# Tuning a nanobody interface with RsfS

The target was the ribosomal silencing factor RsfS from Jeotgalibaca ciconiae.

Target sequence: MDKQIGGNNILNSEEILEVVVKAADDKLAEDIMVLDVRGLTSLGDYFVVMNGRNERQMGAIIDGIVEAAHKNKIAIKNQEGKDSGSWTLLDLTDVIVHVFSSSDRSYYNLEKLWSDAPLVDISGMVSE

Starting nanobody, numbered sequentially along the chain: EVQLVESGGGLVQAGGSLRLSCVASGINIEFSILAWYRQPPGNERDWVATIFGDIKNYADSVKGRFTVSRDNAKNTLYLQMNSLEPEDTATYYCWDVSRNIWGQGTLVTVSS

Computed backbone of the complex, before any changes:
């Protein structure tokens, strides 16, 4: 694993995850949850779910992640749903990001999904 | 046009099995959070199962009897229902939770 950031180094999936979470946290994304899906699916290494309080904050979160990805030379393979105002998918190859724009409890069923999921401790990636 | 279409419902005797399908068109469900809900006659919709990637969760009432799965190549969500009971009688709906899109439902009737 190459830890060097100078030059044209390719980030591994854990480094990409850290970039994403820190960028989202900088934009005050809420309820950031990370699932370690290595060995469970071939779709990627990490699934990241988060909320914005409203459509405007959701947009700021997405733009922050995209800008951070560009600065770190992380490829964005696909982006879906940006104009919906309720949900956006960012496909960063090994890290798949779901951003929801909701302040209600419409996602209460997602809590049951987490009960069986291998969550990643992200406390070292977010501010206070 | 985006659609979710359920099929595979019908009449089955208690103890029997059915497999429900939900075919998506106009979207790719590969990264979707997907769920099955059911609405018994005269009642509210109840959660049955959720799948996200290959991570699955089930309502207690169906755990061990029902299995949710997906086939991304066919853009299809499945619900395998075994050991059916009369209380499983309901209209079953698939839901793309990510996009908040519901199917039209398929009726399952379990006779004693």
């Amino acid at each position: 694993m190459d830890k060097q950031i100078g030059g044209n180094n390719i980030l591994n999936s854990e480094e990409i995850l850290e970039v994403v979470v820190k960028a989202a946290d900088d934009k005050l994304a809420e309820d950031i949850m990370v699932l370690d899906v290595r060995g469970l699916t071939s779709l990627g290494d990490y699934f990241v779910v988060m909320n914005g309080r409203n459509e405007r904050q959701m947009g700021a979160i997405i733009d922050g992640i995209v800008e951070a990805a560009h600065k770190n030379k992380i490829a964005i393979k696909n982006q879906e749903g940006k104009d919906s105002g309720s949900w956006t998918l960012l496909d960063l190859t090994d890290v798949i990001v779901h951003v929801f724009s909701s302040s209600d409890r419409s996602y209460y069923n997602l809590e049951k999904l987490w009960s069986d999921a291998p969550l990643v401790d992200i406390s070292g990636m977010v501010s206070e | 046009e985006v659609q979710l279409v359920e099929s595979g419902g019908g009449l089955v005797q208690a103890g029997g099995s059915l497999r429900l399908s939900c075919v998506a068109s106009g979207i790719n469900i590969e990264f979707s959070i997907l769920a099955w809900y059911r609405q018994p006659p005269g009642n509210e919709r109840d959660w049955v199962a959720t799948i996200f990637g290959d991570i699955k969760n089930y309502a207690d009432s169906v755990k061990g009897r029902f299995t949710v799965s997906r086939d991304n190549a066919k853009n299809t969500l499945y619900l395998q229902m075994n050991s059916l009971e009369p209380e499983d009688t309901a209209t079953y709906y698939c839901w793309d939770v990510s996009r908040n899109i519901w199917g039209q439902g398929t009726l399952v009737t379990v006779s004693s």

Every structure and binding effect described here was predicted by computation, and none was measured.

## CDR3 and CDR1 against the target's strands

The first design put S98Q into CDR3, and predicted binding was weaker than for the starting nanobody, which served as the reference. The serine had rested against W87 on a target strand. With glutamine there was no reliable model of the complex, so the cause is uncertain, though a longer side chain may have lacked room beside the tryptophan ring.

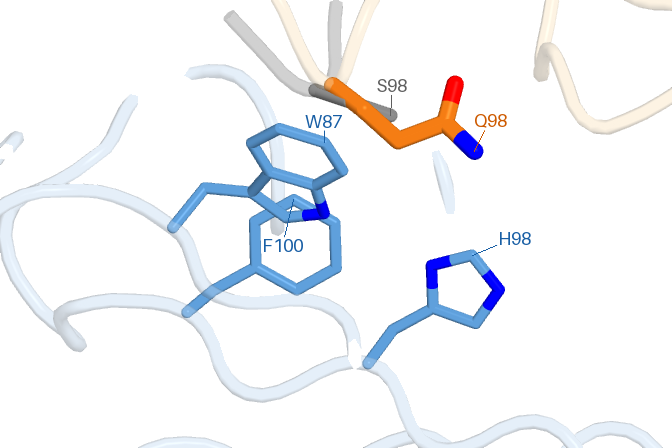
Binder edit S98Q near target W87, H98 and F100, with the old side chain gray, the new one orange and the target's residues blue. Throughout, dashed lines are the polar contacts of just the one model drawn; the text goes by what most predictions agree on, which may be fewer bonds.

S98R, at the same position, was predicted to be strongly deleterious. Again no convincing bound arrangement took the place of the serine's contact with target W87. Arginine adds both length and charge, and the larger penalty was consistent with a cramped site. The serine stayed.

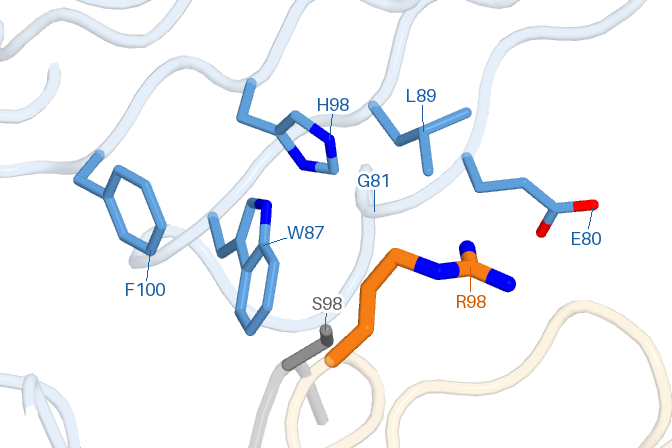
Binder edit S98R with target E80, W87, L89, H98 and F100.

With I33M in CDR1, predicted binding was weaker. The isoleucine had packed against target F100 and L110, where a strand meets a helix, whereas the methionine design could not be placed with confidence. Both residues are hydrophobic, so the stiffer, branched shape of isoleucine may have mattered.

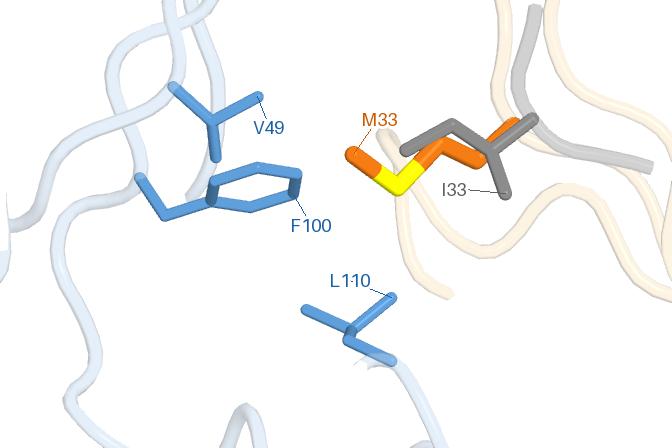
Binder edit I33M with target V49, F100 and L110.

## CDR1 and CDR2 across the hydrophobic face

E30D/I55V/K56T gave stronger predicted binding and became the reference. In CDR1, the shorter acid at position 30 kept its contact with target L43. In CDR2, V55 packed against target L35, where isoleucine had touched L40, while position 56 made no lasting contact as either lysine or threonine. The repacking at 55 was the visible change, but the three edits came together and none can be credited alone.

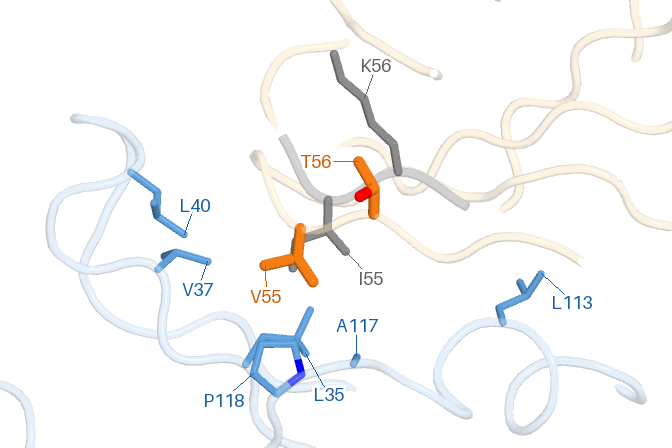
Binder edits I55V and K56T with target L35, V37, L40, L113, A117 and P118.

The CDR1 edit F31Y was predicted to be deleterious. The phenylalanine had lain against target L43, L89, D91 and I96, with a backbone hydrogen bond to target H98. Tyrosine kept the leucines and the isoleucine but lost both the D91 contact and that bond. The added hydroxyl probably shifted the residue in a site that already fitted the plain ring.

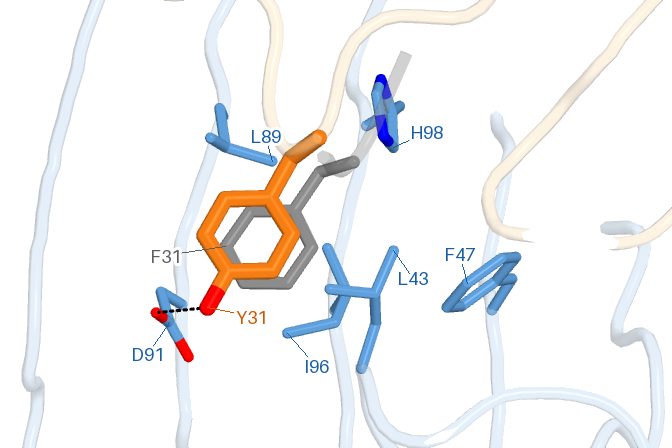
Binder edit F31Y with target L43, F47, L89, D91, I96 and H98.

Predicted binding was also weaker for N57K in CDR2. The asparagine had hydrogen-bonded to target S115 and to the backbone of target K112. Lysine kept the S115 bond, gave up the backbone bond, packed on target L113 and formed a salt bridge with target D116. The contacts alone did not explain the loss, though a salt bridge may not repay the cost of ordering and desolvating a long, charged side chain.

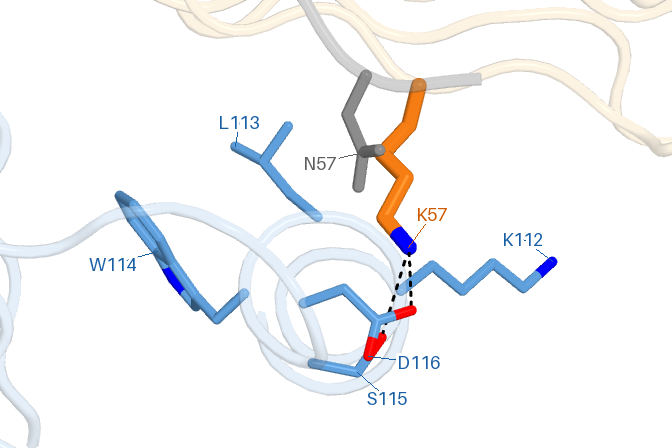
Binder edit N57K with target K112, L113, W114, S115 and D116.

F52E, also in CDR2, made predicted binding much weaker. The phenylalanine had sat in a pocket formed by target L35, F47, V49 and H98 on the strands and W114 on a helix. No trustworthy complex emerged with glutamate. Removing the ring and offering a charge to such a nonpolar pocket would both be expected to cost a great deal.

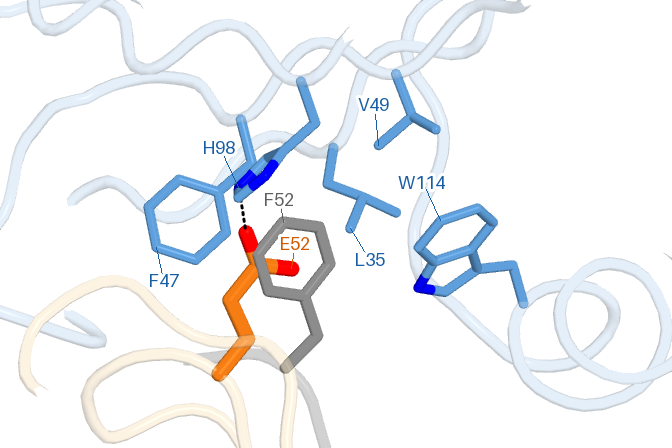
Binder edit F52E with target L35, F47, V49, H98 and W114.

The combination D30I/T50M/S98Y, one edit in each CDR, was predicted to be highly deleterious. In the reference, D30 touched target L43, T50 touched L113 and S98 touched W87, but the new design had no dependable bound position. Tyrosine at 98 was a plausible culprit given the glutamine and arginine results, although its effect could not be separated from the others.

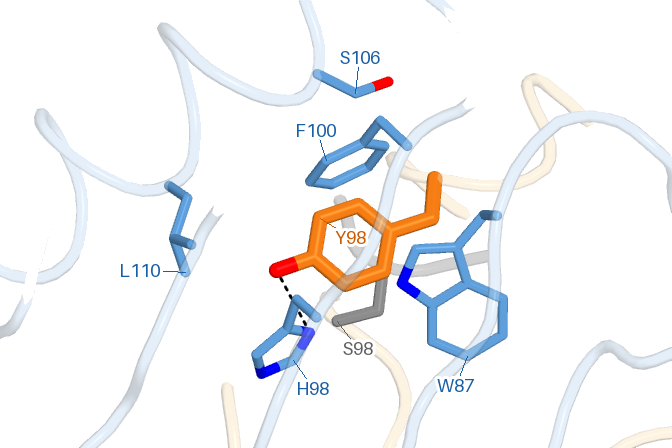
Binder edit S98Y with target W87, H98, F100, S106 and L110.

## CDR2 beside the target's V37 and L40 loop

D54L was predicted to be neutral, and the reference kept its aspartate. Both side chains packed against L40 in a target loop. Leucine against leucine might seem the better match, but the indifference to charge suggested a peripheral position with little surface to bury.

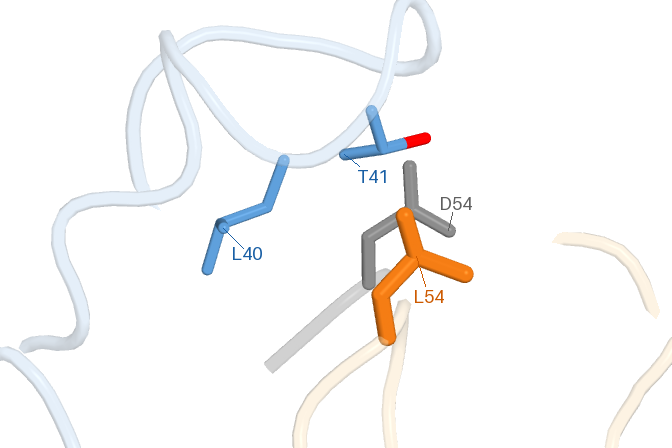
Binder edit D54L with target L40 and T41.

For T50Y/G53E/D54S, all in CDR2, predicted binding was far weaker. T50 had packed on target L113, G53 had only grazed target F47, and D54 had met target L40. The edited loop yielded no credible model of the complex. A large ring at 50 or a charge beside the target's phenylalanine could each have interfered, but this design could not tell them apart.

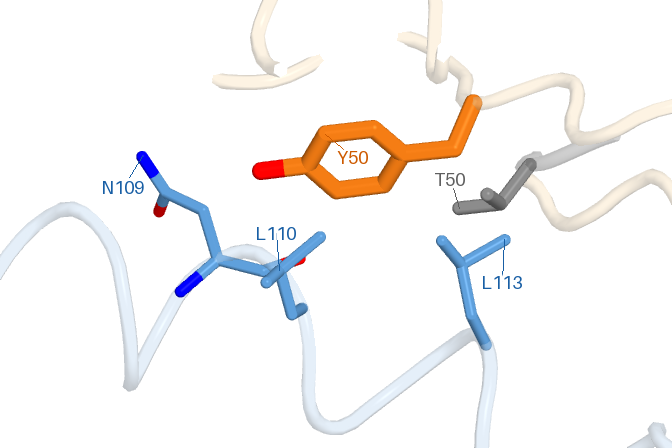
Binder edit T50Y with target N109, L110 and L113.

G53A on its own was predicted to be beneficial and was carried into the reference. Where glycine had scarcely reached target F47, the alanine methyl packed against both F47 and the target's loop residue V37. Binder D54 lost its contact with target L40, evidently an affordable loss. The methyl probably filled a small hydrophobic gap, and it may also have stiffened CDR2.

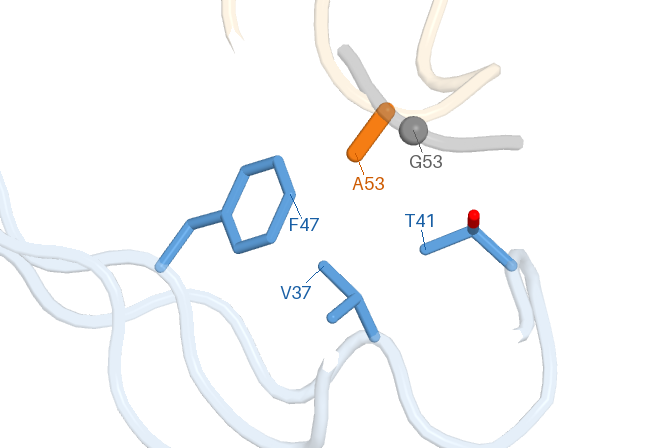
Binder edit G53A with target V37, T41 and F47.

## The F52 pocket and CDR3

Predicted binding became much weaker with F52L/V97F/R99Y. Leucine at 52 still reached target L35, F47 and W114 but lost V49, H98 and L113. In CDR3, F97 packed on target F100 and L110, where valine had only brushed F100 and S106. Y99 stayed against target W87 but could not reproduce the arginine's salt bridge to target E80.

Elsewhere, binder D54 gained a hydrogen bond to target T41, and binder D30 came away from target L43. An underfilled pocket and the missing salt bridge were both likely costs, in unknown proportions.

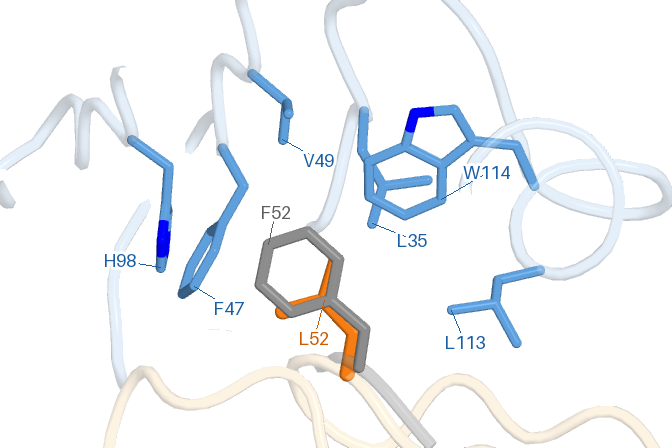
Binder edit F52L with target L35, F47, V49, H98, L113 and W114.

I33Q/F52E/A53Y was predicted to be severely deleterious. It replaced the side chains that had covered target F100 and L110, filled the pocket beside target W114, and fitted against target V37 and F47. No well-defined complex resulted. F52E had done comparable damage alone in an earlier design, so little could be learned about the other two edits.

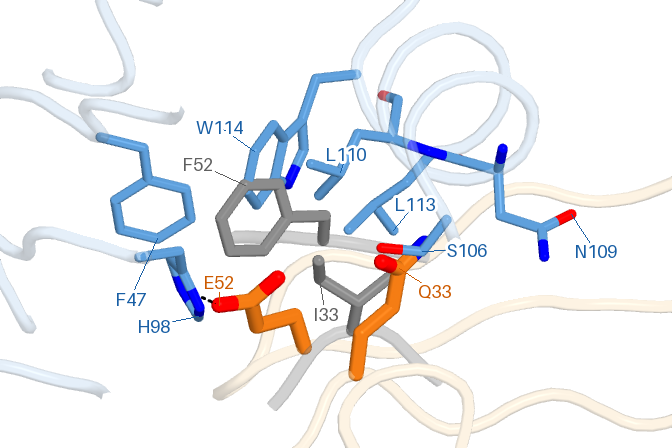
Binder edits F52E and I33Q with target F47, H98, S106, N109, L110, L113 and W114.

S98P left predicted binding essentially unchanged and was not kept. Proline retained the contact with target W87 and added target F100. Binder D54 picked up packing and a hydrogen bond with target T41, while binder V55 lost target A117 and binder W95 lost target S106. These exchanges may have cancelled out. Tolerance of proline suggested that compactness mattered more at position 98 than the serine hydroxyl.

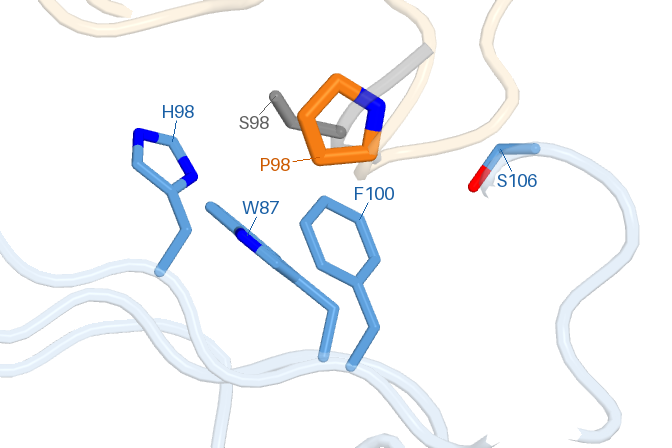
Binder edit S98P with target W87, H98, F100 and S106.

## CDR2 along the target's K112 helix and the loop beyond

The CDR2 edit V55T was predicted to be deleterious. In the current reference, valine packed against target L35, A117 and P118, and threonine held on to only A117. The two side chains are almost the same shape, so the likely cause was the swap of a methyl for a hydroxyl in nonpolar surroundings.

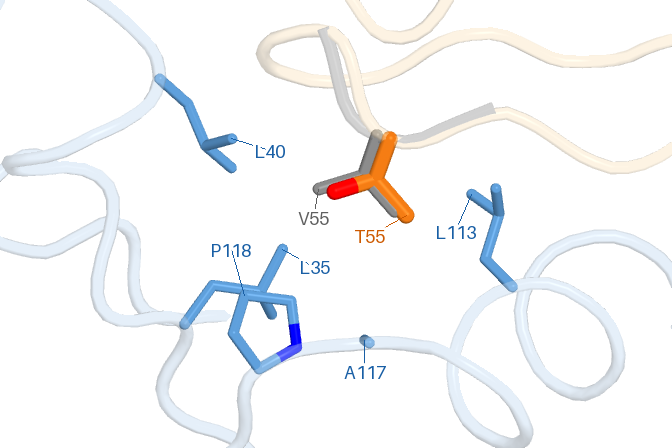
Binder edit V55T with target L35, L40, L113, A117 and P118.

With N57A, predicted binding was stronger, and this design became the reference. The asparagine had packed on target K112 and hydrogen-bonded to its backbone. Alanine gave up the bond but packed on both K112 and L113, and the binder's framework residue W47 gained a contact with target N109. Lysine here had also reached L113 without benefit, so the advantage probably lay in a small, nonpolar side chain that let the nanobody settle against the helix.

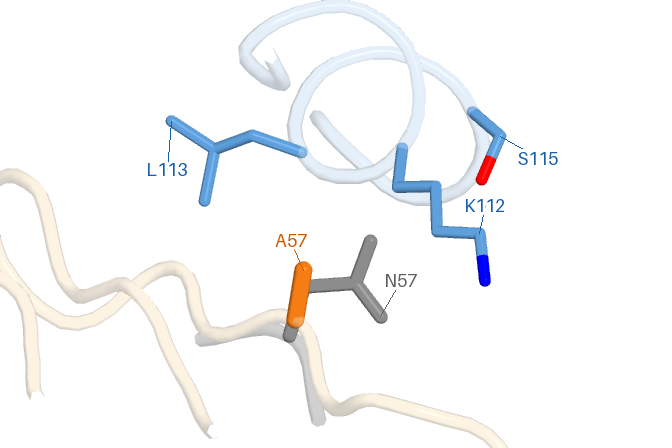
Binder edit N57A with target K112, L113 and S115.

## CDR1 at target L43 and the CDR2 pocket

D30K was predicted to be neutral, so the aspartate remained. Lysine packed on target L43 as aspartate had, and binder V55 gained a contact with target P118. That a charge reversal mattered so little suggested that position 30 leaned on the leucine with its carbon atoms and left its charged end in solvent.

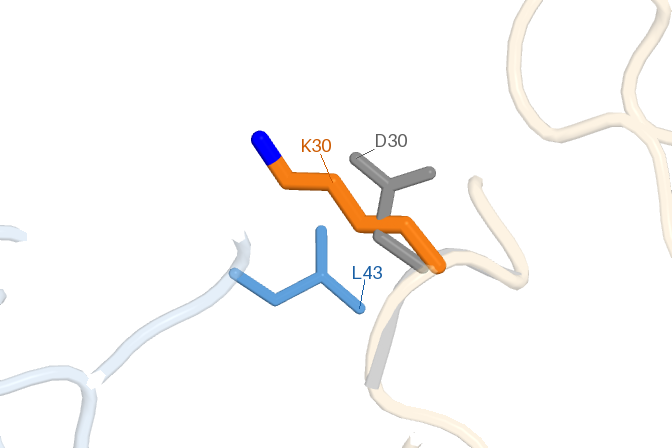
Binder edit D30K with target L43.

F52H led to much weaker predicted binding. Histidine kept target F47 and L113 and made a hydrogen bond to target W114, but it lost the phenylalanine's packing on target L35, V49 and H98. A smaller, polar ring apparently could not fill the pocket, and the new bond did not make up the difference.

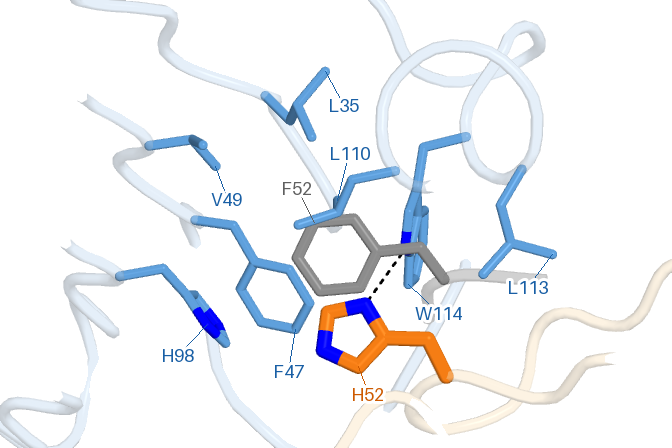
Binder edit F52H with target L35, F47, V49, H98, L110, L113 and W114.

## What RsfS wants from a binder

The best design carried E30D/G53A/I55V/K56T/N57A. Its interface was modelled with confidence, and its predicted binding was much stronger than that of the starting nanobody.

Its sequence: EVQLVESGGGLVQAGGSLRLSCVASGINIDFSILAWYRQPPGNERDWVATIFADVTAYADSVKGRFTVSRDNAKNTLYLQMNSLEPEDTATYYCWDVSRNIWGQGTLVTVSS

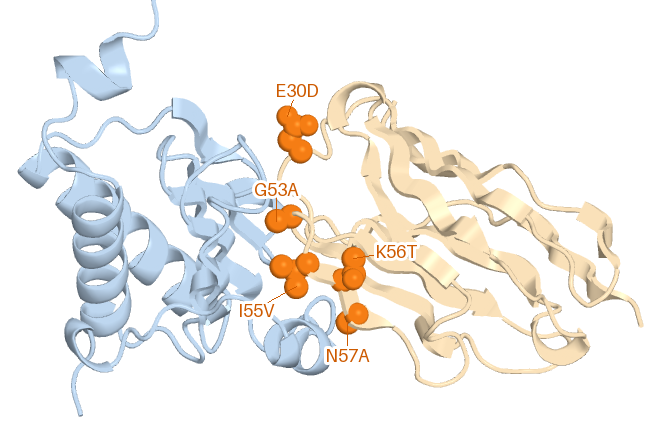
The whole final complex, with the target pale blue, the binder pale orange and the side chains that differ from the start as orange spheres.

The predictions favored a hydrophobic core built on binder F52, in the pocket lined by target L35, F47, V49, H98, L113 and W114. Beside it they favored binder F31, packed among target L43, L89 and I96 with its backbone bonded to target H98, and binder I33 against target F100 and L110. Even the close substitutes tried at these positions weakened predicted binding.

Around that core, they favored small nonpolar side chains: alanine at 53 against target V37 and F47, valine at 55 near target L113 and A117, and alanine at 57 against target K112 and L113. Position 98 did best with a compact serine or proline beside target W87. Binder positions 30 and 54 were more forgiving, accepting lysine and leucine respectively.

Polar contacts completed the modelled interface, with salt bridges from binder R99 to target E80 and from binder D60 to target K112, and a hydrogen bond from binder Y37 to target N109, though none was tested alone. The predictions argued against polar groups at 31, 52 and 55, against long side chains at 57 and 98, and against giving up close hydrophobic packing for a new hydrogen bond.